# Substitutions in a nanobody designed against an Acidobacteriota carbonic anhydrase

Target, carbonic anhydrase from Acidobacteriota: MPSFQPQTKINAQPTDALVVFCSDHRFRAGIEEFLNQGLRLNENYDLLVIPGGPQCLTLVEYLPKFSWAGWRWFRFLVEAHDLKQLILVAHQDCGWYKDLPLHLHDSQEPRKRQEQDLRKAQKSLAKEFPDLNIQSYYAEYDAEGRINVEALES

Starting nanobody (VHH), numbered sequentially along the chain: QVQLVESGGGLVQAGGSLRLSCAASGRTFSTYNMGWFRQAPGKEREFVAAIQWNGRSTYYADSVKGRFTISRDNAKNTVYLQMNSLKPEDTAVYYCAAIQTFLPDLLRKSAKYWGQGTQVTVSS

Folding the sequences together gives this model.
Amino acid sequence: MPSFQPQTKINAQPTDALVVFCSDHRFRAGIEEFLNQGLRLNENYDLLVIPGGPQCLTLVEYLPKFSWAGWRWFRFLVEAHDLKQLILVAHQDCGWYKDLPLHLHDSQEPRKRQEQDLRKAQKSLAKEFPDLNIQSYYAEYDAEGRINVEALES
Amino acid sequence: QVQLVESGGGLVQAGGSLRLSCAASGRTFSTYNMGWFRQAPGKEREFVAAIQWNGRSTYYADSVKGRFTISRDNAKNTVYLQMNSLKPEDTAVYYCAAIQTFLPDLLRKSAKYWGQGTQVTVSS
């Protein structure tokens, strides 16, 4: 049978980190550079990548089926790997937030809505997993397409 | 909550060495990056060294590179600062900190828990 054999071998190192970010492809490489070179994770992290990213942890109030699915996957990963680090990344110009009902947030500005959701997720996570180091970030781009990743106050 | 207690400070002659220890209690020590900061009288608290939660990466202030070494022992919930070739300019209160974000620009700003400090005095 025909096959393809990548030159890269399996990473056998255990991971202590889970990263949650949006499926928007425009940010993927920049966020990965931030994770590996900025945070020095060196590809040693699990990923949960879905539309809206970290919002999957807050949708219990709005869209419970989506939130329960996100929480189901999240709990599995945290427990199966004894995770110590959780990294939540929201990004500018997120299509998922354009699809949400406007009345679900205190502000119509997309970044403020995303920050509200991150604060809710952090509170819920701190309750259930008090030993996790939880970090939140916001990725944006300038007119030249350069990506900047800003740490959010937790 | 994480409680941090520094020890190992004291008086030493220039050119000498000291080893600071920071013992952690409370939640799991291994979930935090750890750092050492120092504050001389009349000055702002400044960064000295940091080590990633897994021990794989470190940062040092330029003023201490090559002289100071940070290390951690997660089994003992302890972080260390080995200080060699001490100078009078190293005189300060040294603080241990648990750091949330392992980024050079945010090491101080993301320090979530602090120890009470230990005095290091380097005489001429």

All structures and outcomes below were computed, and none has been tested experimentally.

## 1. L106S

Replacing Leu106 in CDR3 with serine strengthened the modelled interaction relative to the starting design. Both side chains only grazed Ala151 of the target, so the local contact did not explain the gain.

The differences lay elsewhere. The binder's Tyr32 came to rest against target Asn133, Thr101 formed a hydrogen bond to target Tyr137, and Phe102 met target Arg40. Meanwhile Arg40 lost its hydrogen bonds with the binder's Tyr59 and Thr58 backbone. A smaller, polar residue may have let CDR3 settle differently. This variant became the reference, the best design so far and the parent of the next variant.

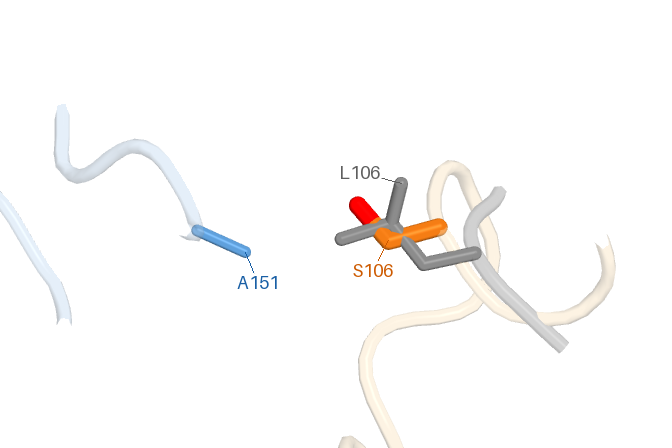
L106S near target Ala151, with the old side chain in gray, the new one in orange and target residues in blue. The close-ups each come from a single predicted structure, whose polar contacts are dashed; the discussion ignores those that don't recur across predictions.

## 2. L103I + S106D

With these two CDR3 substitutions, the nanobody was far less likely to bind, by the model. No reliable placement on the target was found. In the reference, Leu103 had lain against the target's helical Phe34, Gly38 and Leu39 and against Tyr137 on a strand, while Ser106 skimmed Ala151.

Isoleucine branches closer to the backbone than leucine and may have fitted this largely nonpolar patch poorly. Aspartate could also have brought an unfavorable charge near the interface. The two effects could not be separated, and the reference was retained.

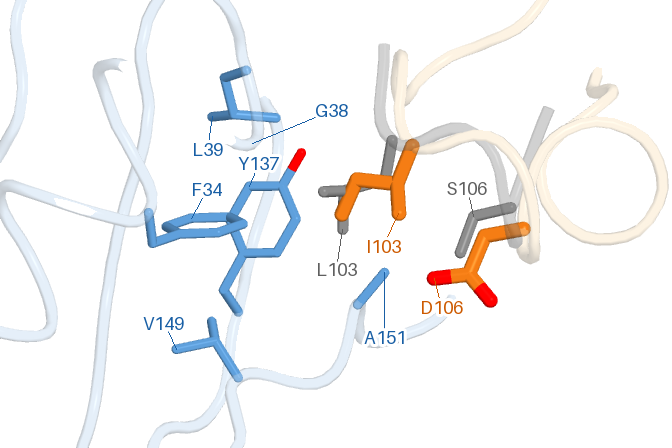
L103I + S106D with target Phe34, Gly38, Leu39, Tyr137, Val149 and Ala151.

## 3. T28V

T28V, in CDR1, left the modelled interaction essentially unchanged. Thr28 had touched Asp131 in a target loop, whereas valine made no consistent contact. Valine has nearly the shape of threonine but lacks its hydroxyl, so neither that group nor the contact appeared to matter much. The substitution was not adopted.

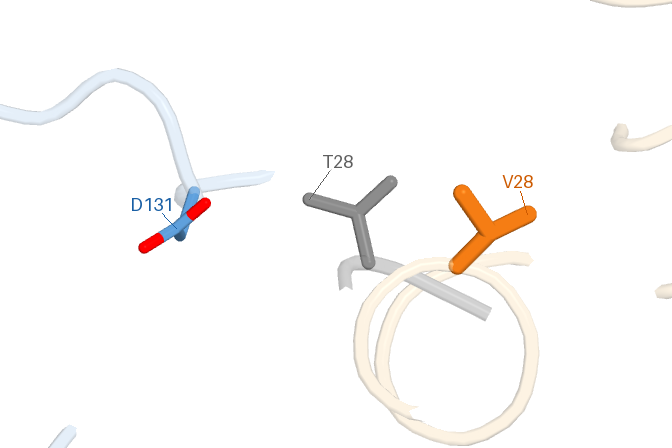
T28V beside target Asp131.

## 4. L103P

Proline at CDR3 position 103 weakened the modelled interaction. The contacts of leucine with target Phe34, Gly38, Leu39 and Tyr137 disappeared, and proline lay against Ala151 instead.

The rest of the interface shifted too. The binder's Arg56 exchanged its hydrogen bond to target Gln13 for a salt bridge with Asp16 and a hydrogen bond to the Leu41 backbone. Binder Thr101 reached target Gln135, while Gln52 and Tyr59 lost contacts with target Arg40. Proline's short ring and constrained backbone probably left the nonpolar patch uncovered, a loss the new contacts did not repay. Leu103 stayed.

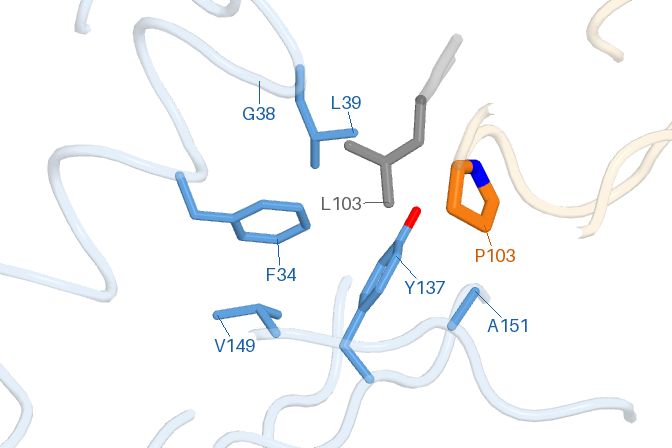
L103P with target Phe34, Gly38, Leu39, Tyr137, Val149 and Ala151.

## 5. T28V + T31S

The modelled interaction grew stronger when T28V and T31S were made together in CDR1. Val28 this time kept the contact with target Asp131. Ser31 preserved the hydrogen bonds from its backbone to the target's strand residues Gln85 and Asn133. It gave up threonine's contact with Lys84 but added a hydrogen bond to the backbone of Asp131.

Since T28V alone had been neutral on the same reference, T31S was the likelier source of the gain, though it may have depended on its partner. Removing a methyl group perhaps freed the hydroxyl to reach the target backbone. Both substitutions entered the reference.

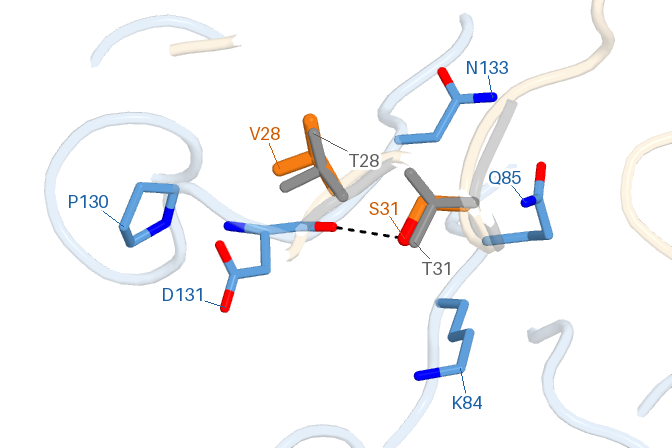
T28V + T31S with target Lys84, Gln85, Pro130, Asp131 and Asn133.

## 6. I99M + K109R

This CDR3 pair made no appreciable difference to predicted binding. Met99, like the isoleucine before it, only brushed target Asn133. Lys109 had been marginally in touch with target Glu153, and arginine found no lasting partner. Both substitutions conserved chemical character at the fringe of the interface, where there was probably little to gain or lose. Neither was kept.

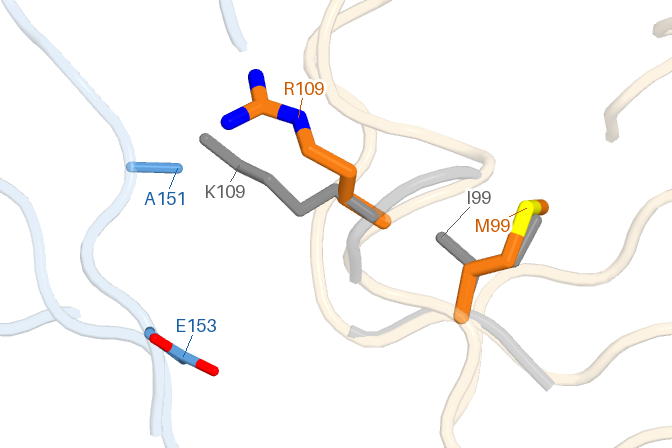
I99M + K109R with target Ala151 and Glu153.

## 7. Y59S

Shortening Tyr59 in CDR2 to serine made binding less likely, by the model. In the current reference, tyrosine again formed a hydrogen bond to Arg40 in a target loop, whereas serine made no stable contact. Serine also has a hydroxyl, but presumably could not reach as far. Because variant 1 had improved while losing this bond, the bulk of the ring may have mattered as well. The reference kept Tyr59.

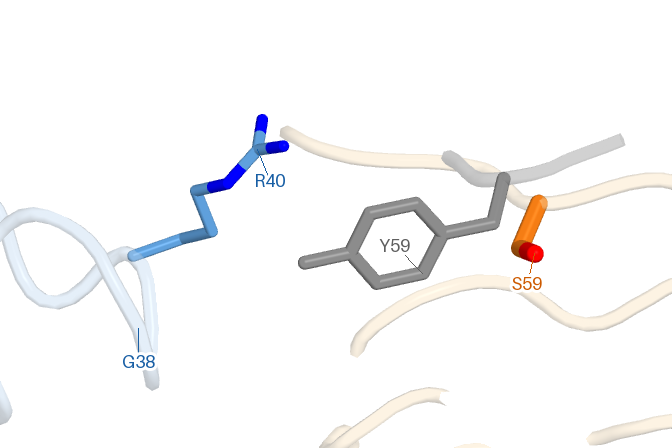
Y59S near target Gly38 and Arg40.

## 8. S31W + Y32L

Predicted binding became far less likely after these adjacent CDR1 substitutions, and the model could not dock the variant with confidence. Ser31 had been hydrogen bonded to target Gln85, Asn133 and Asp131, and Tyr32 had rested against Asn133.

A position whose backbone lies so near the target may have had no room for tryptophan. The loss of the Tyr32 ring could equally have contributed, as neither change was tested alone. Both were discarded.

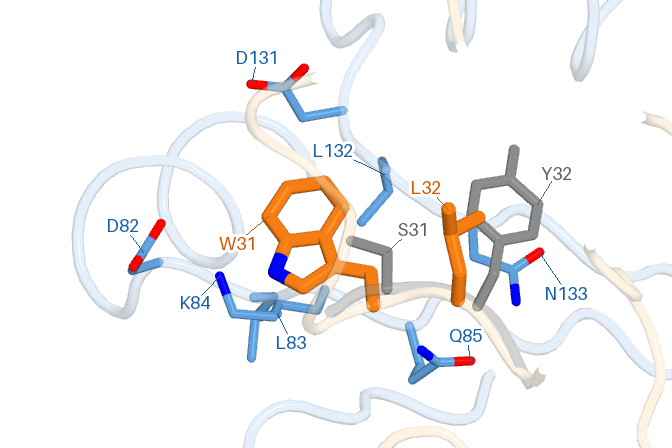
S31W + Y32L laid onto the reference pose, with target Asp82, Leu83, Lys84, Gln85, Asp131, Leu132 and Asn133.

## 9. L103W

Enlarging Leu103 in CDR3 to tryptophan gave a weaker modelled interaction. Tryptophan still met the target's aromatic Phe34 and Tyr137 but lost Gly38 and Leu39. Its broad, rigid ring probably could not nestle against the helical surface as leucine did. Together with the proline result, this suggested that the patch required a particular shape as well as nonpolar character. Leucine was retained.

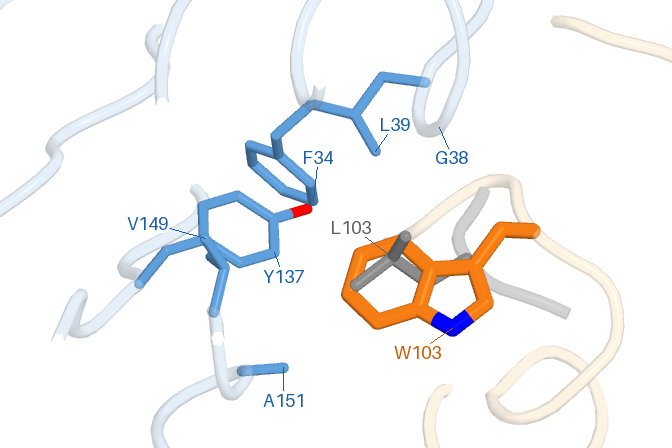
L103W with target Phe34, Gly38, Leu39, Tyr137, Val149 and Ala151.

## 10. R27H

By the model, the CDR1 variant R27H was about as likely to bind as the reference. Arg27 had formed a salt bridge with target Asp131, and histidine simply lay against that residue. Salt bridges exposed to water often contribute little, because the separated charges are already well solvated, and that may have applied here. The reference did not change.

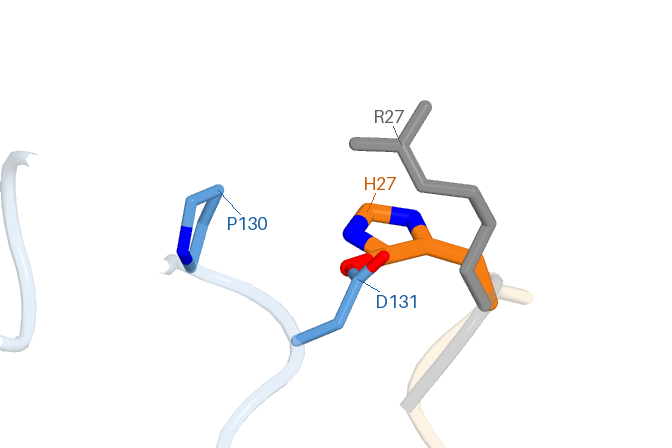
R27H beside target Pro130 and Asp131.

## 11. W53Y + P104E

Combining W53Y in CDR2 with P104E in CDR3 strengthened the modelled interaction. Trp53 had formed a hydrogen bond to target Asp16 and lain against Leu41 and Gln85. Tyrosine kept the bond and the Gln85 contact, left Leu41, and fitted against Asp16 and Lys84. A smaller ring tipped with a hydroxyl plausibly suited these polar neighbors.

Neither proline nor glutamate at position 104 made regular contact with the target. That substitution might nevertheless have altered the flexibility or charge of CDR3, so the gain could be assigned only to the pair. Both were carried into the new reference.

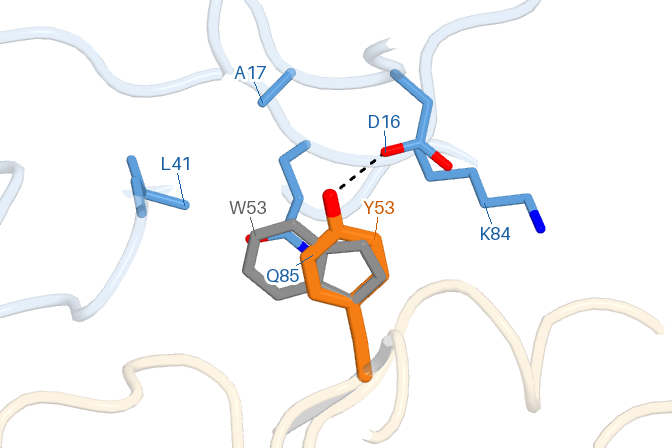
W53Y with target Asp16, Ala17, Leu41, Lys84 and Gln85.

## 12. R56G + S57H

The modelled interaction held roughly steady with this CDR2 pair. Glycine forfeited the hydrogen bond from Arg56 to target Gln13. His57 lay against target Arg40 as serine had, while the binder's Tyr59 lost its contact with that arginine. Either these losses were minor or histidine compensated for them. The pair was not adopted.

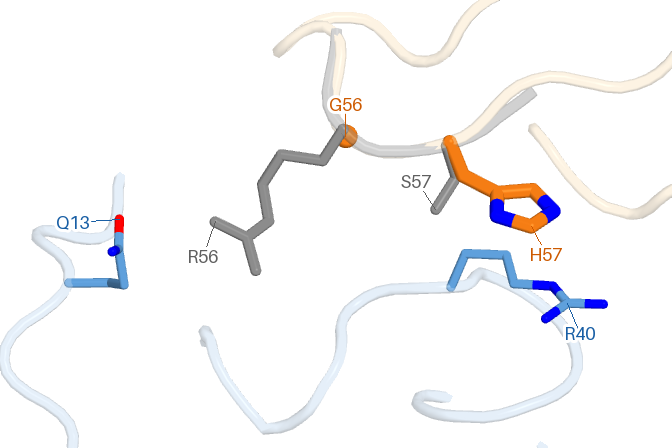
R56G + S57H with target Gln13 and Arg40.

## 13. S57H

On its own, S57H also left predicted binding about level with the reference. Histidine again took over serine's contact with target Arg40, and the binder's Tyr59 again lost its own, so the added ring may have offset that loss. Since the outcome was similar with or without R56G, the bond from Arg56 to target Gln13 appeared dispensable. Ser57 remained.

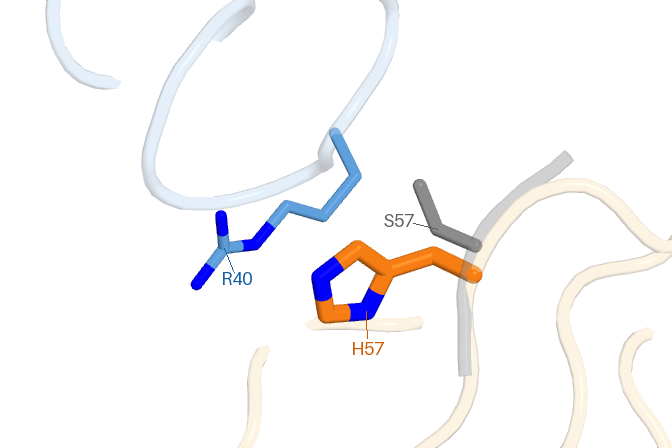
S57H beside target Arg40.

## 14. D105G

Exchanging Asp105 in CDR3 for glycine had no clear effect on the modelled interaction. Neither residue engaged the target consistently, and the loop apparently tolerated both the lost charge and the added flexibility. The reference stood.

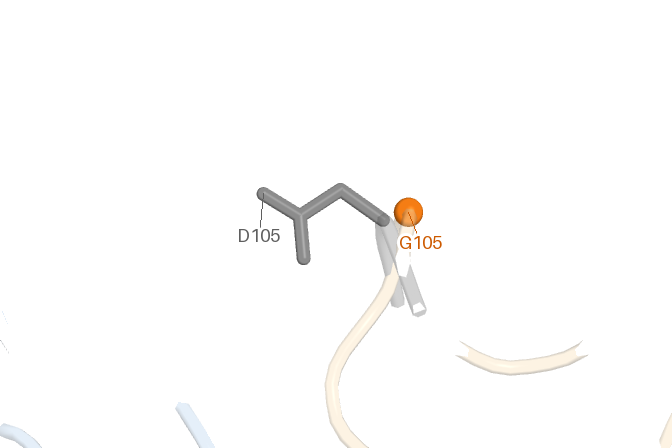
D105G, with no target residue close enough to be drawn.

## 15. F102N + L103D

These CDR3 substitutions left the nanobody far less likely to bind, by the model, which found no dependable bound arrangement. Phe102 had lain against target Arg40, and Leu103 against Phe34 and Gly38. Asparagine removed an aromatic surface suited to an arginine side chain, while aspartate would have been costly to bury against a nonpolar patch. Either change or both could have been responsible, and neither was kept.

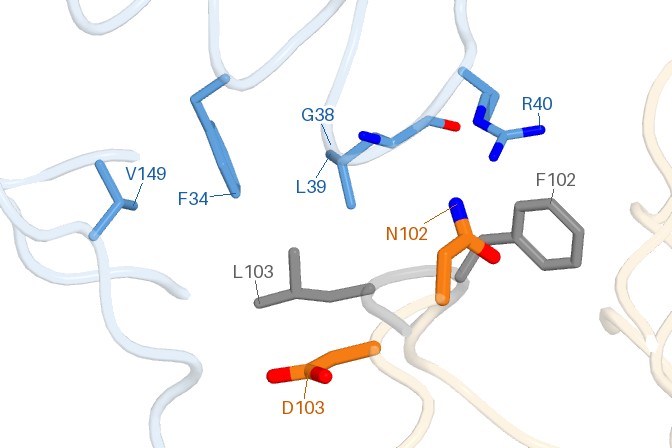
F102N + L103D laid onto the reference pose, with target Phe34, Gly38, Leu39, Arg40 and Val149.

## The resulting design

The best design was variant 11, which carried T28V + T31S + W53Y + P104E + L106S. By the model it was far more likely to bind than the starting nanobody, although confidence in its interface was only moderate.

Final sequence: QVQLVESGGGLVQAGGSLRLSCAASGRVFSSYNMGWFRQAPGKEREFVAAIQYNGRSTYYADSVKGRFTISRDNAKNTVYLQMNSLKPEDTAVYYCAAIQTFLEDSLRKSAKYWGQGTQVTVSS

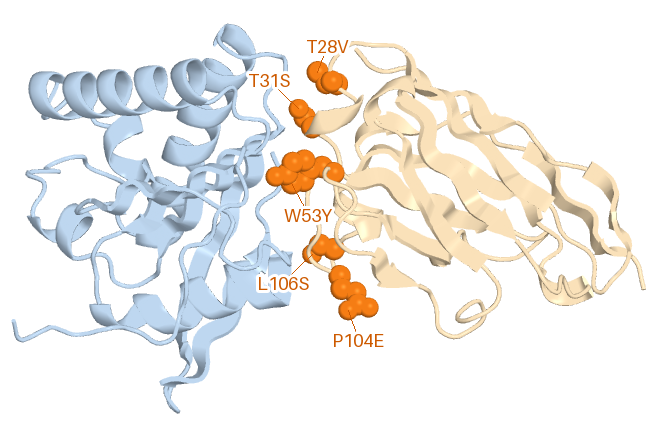
The final complex, with the target in pale blue, the binder in pale orange and side chains that differ from the start as orange spheres.

## What the predictions favored for this target

The clearest preference was for leucine at binder position 103, against the target's helical surface at Phe34 and Gly38. Proline and tryptophan each weakened the modelled interaction, and pairs containing isoleucine or aspartate fared far worse.

The remaining interface was largely polar. The predictions favored a small hydroxyl residue at binder position 31, close to target Gln85, Asp131 and Asn133, and a long aromatic side chain at position 59 beside target Arg40. Tyr53, facing target Asp16, Lys84 and Gln85, was favored together with Glu104. Serine was preferred to leucine at position 106, probably for indirect reasons. Binder Gln52 bonded to the target backbone at Leu39 and Arg40, Gln100 to Asn133, Ile134 and Ser154, and Thr101 to Tyr137, but these positions were never varied.

The substitutions tried at binder positions 27, 28, 56, 57, 99, 105 and 109 made little difference by themselves or in their neutral pairs. The predictions argued against reshaping Leu103, shortening Tyr59, combining a bulky residue at 31 with the loss of Tyr32, and making positions 102 and 103 both polar.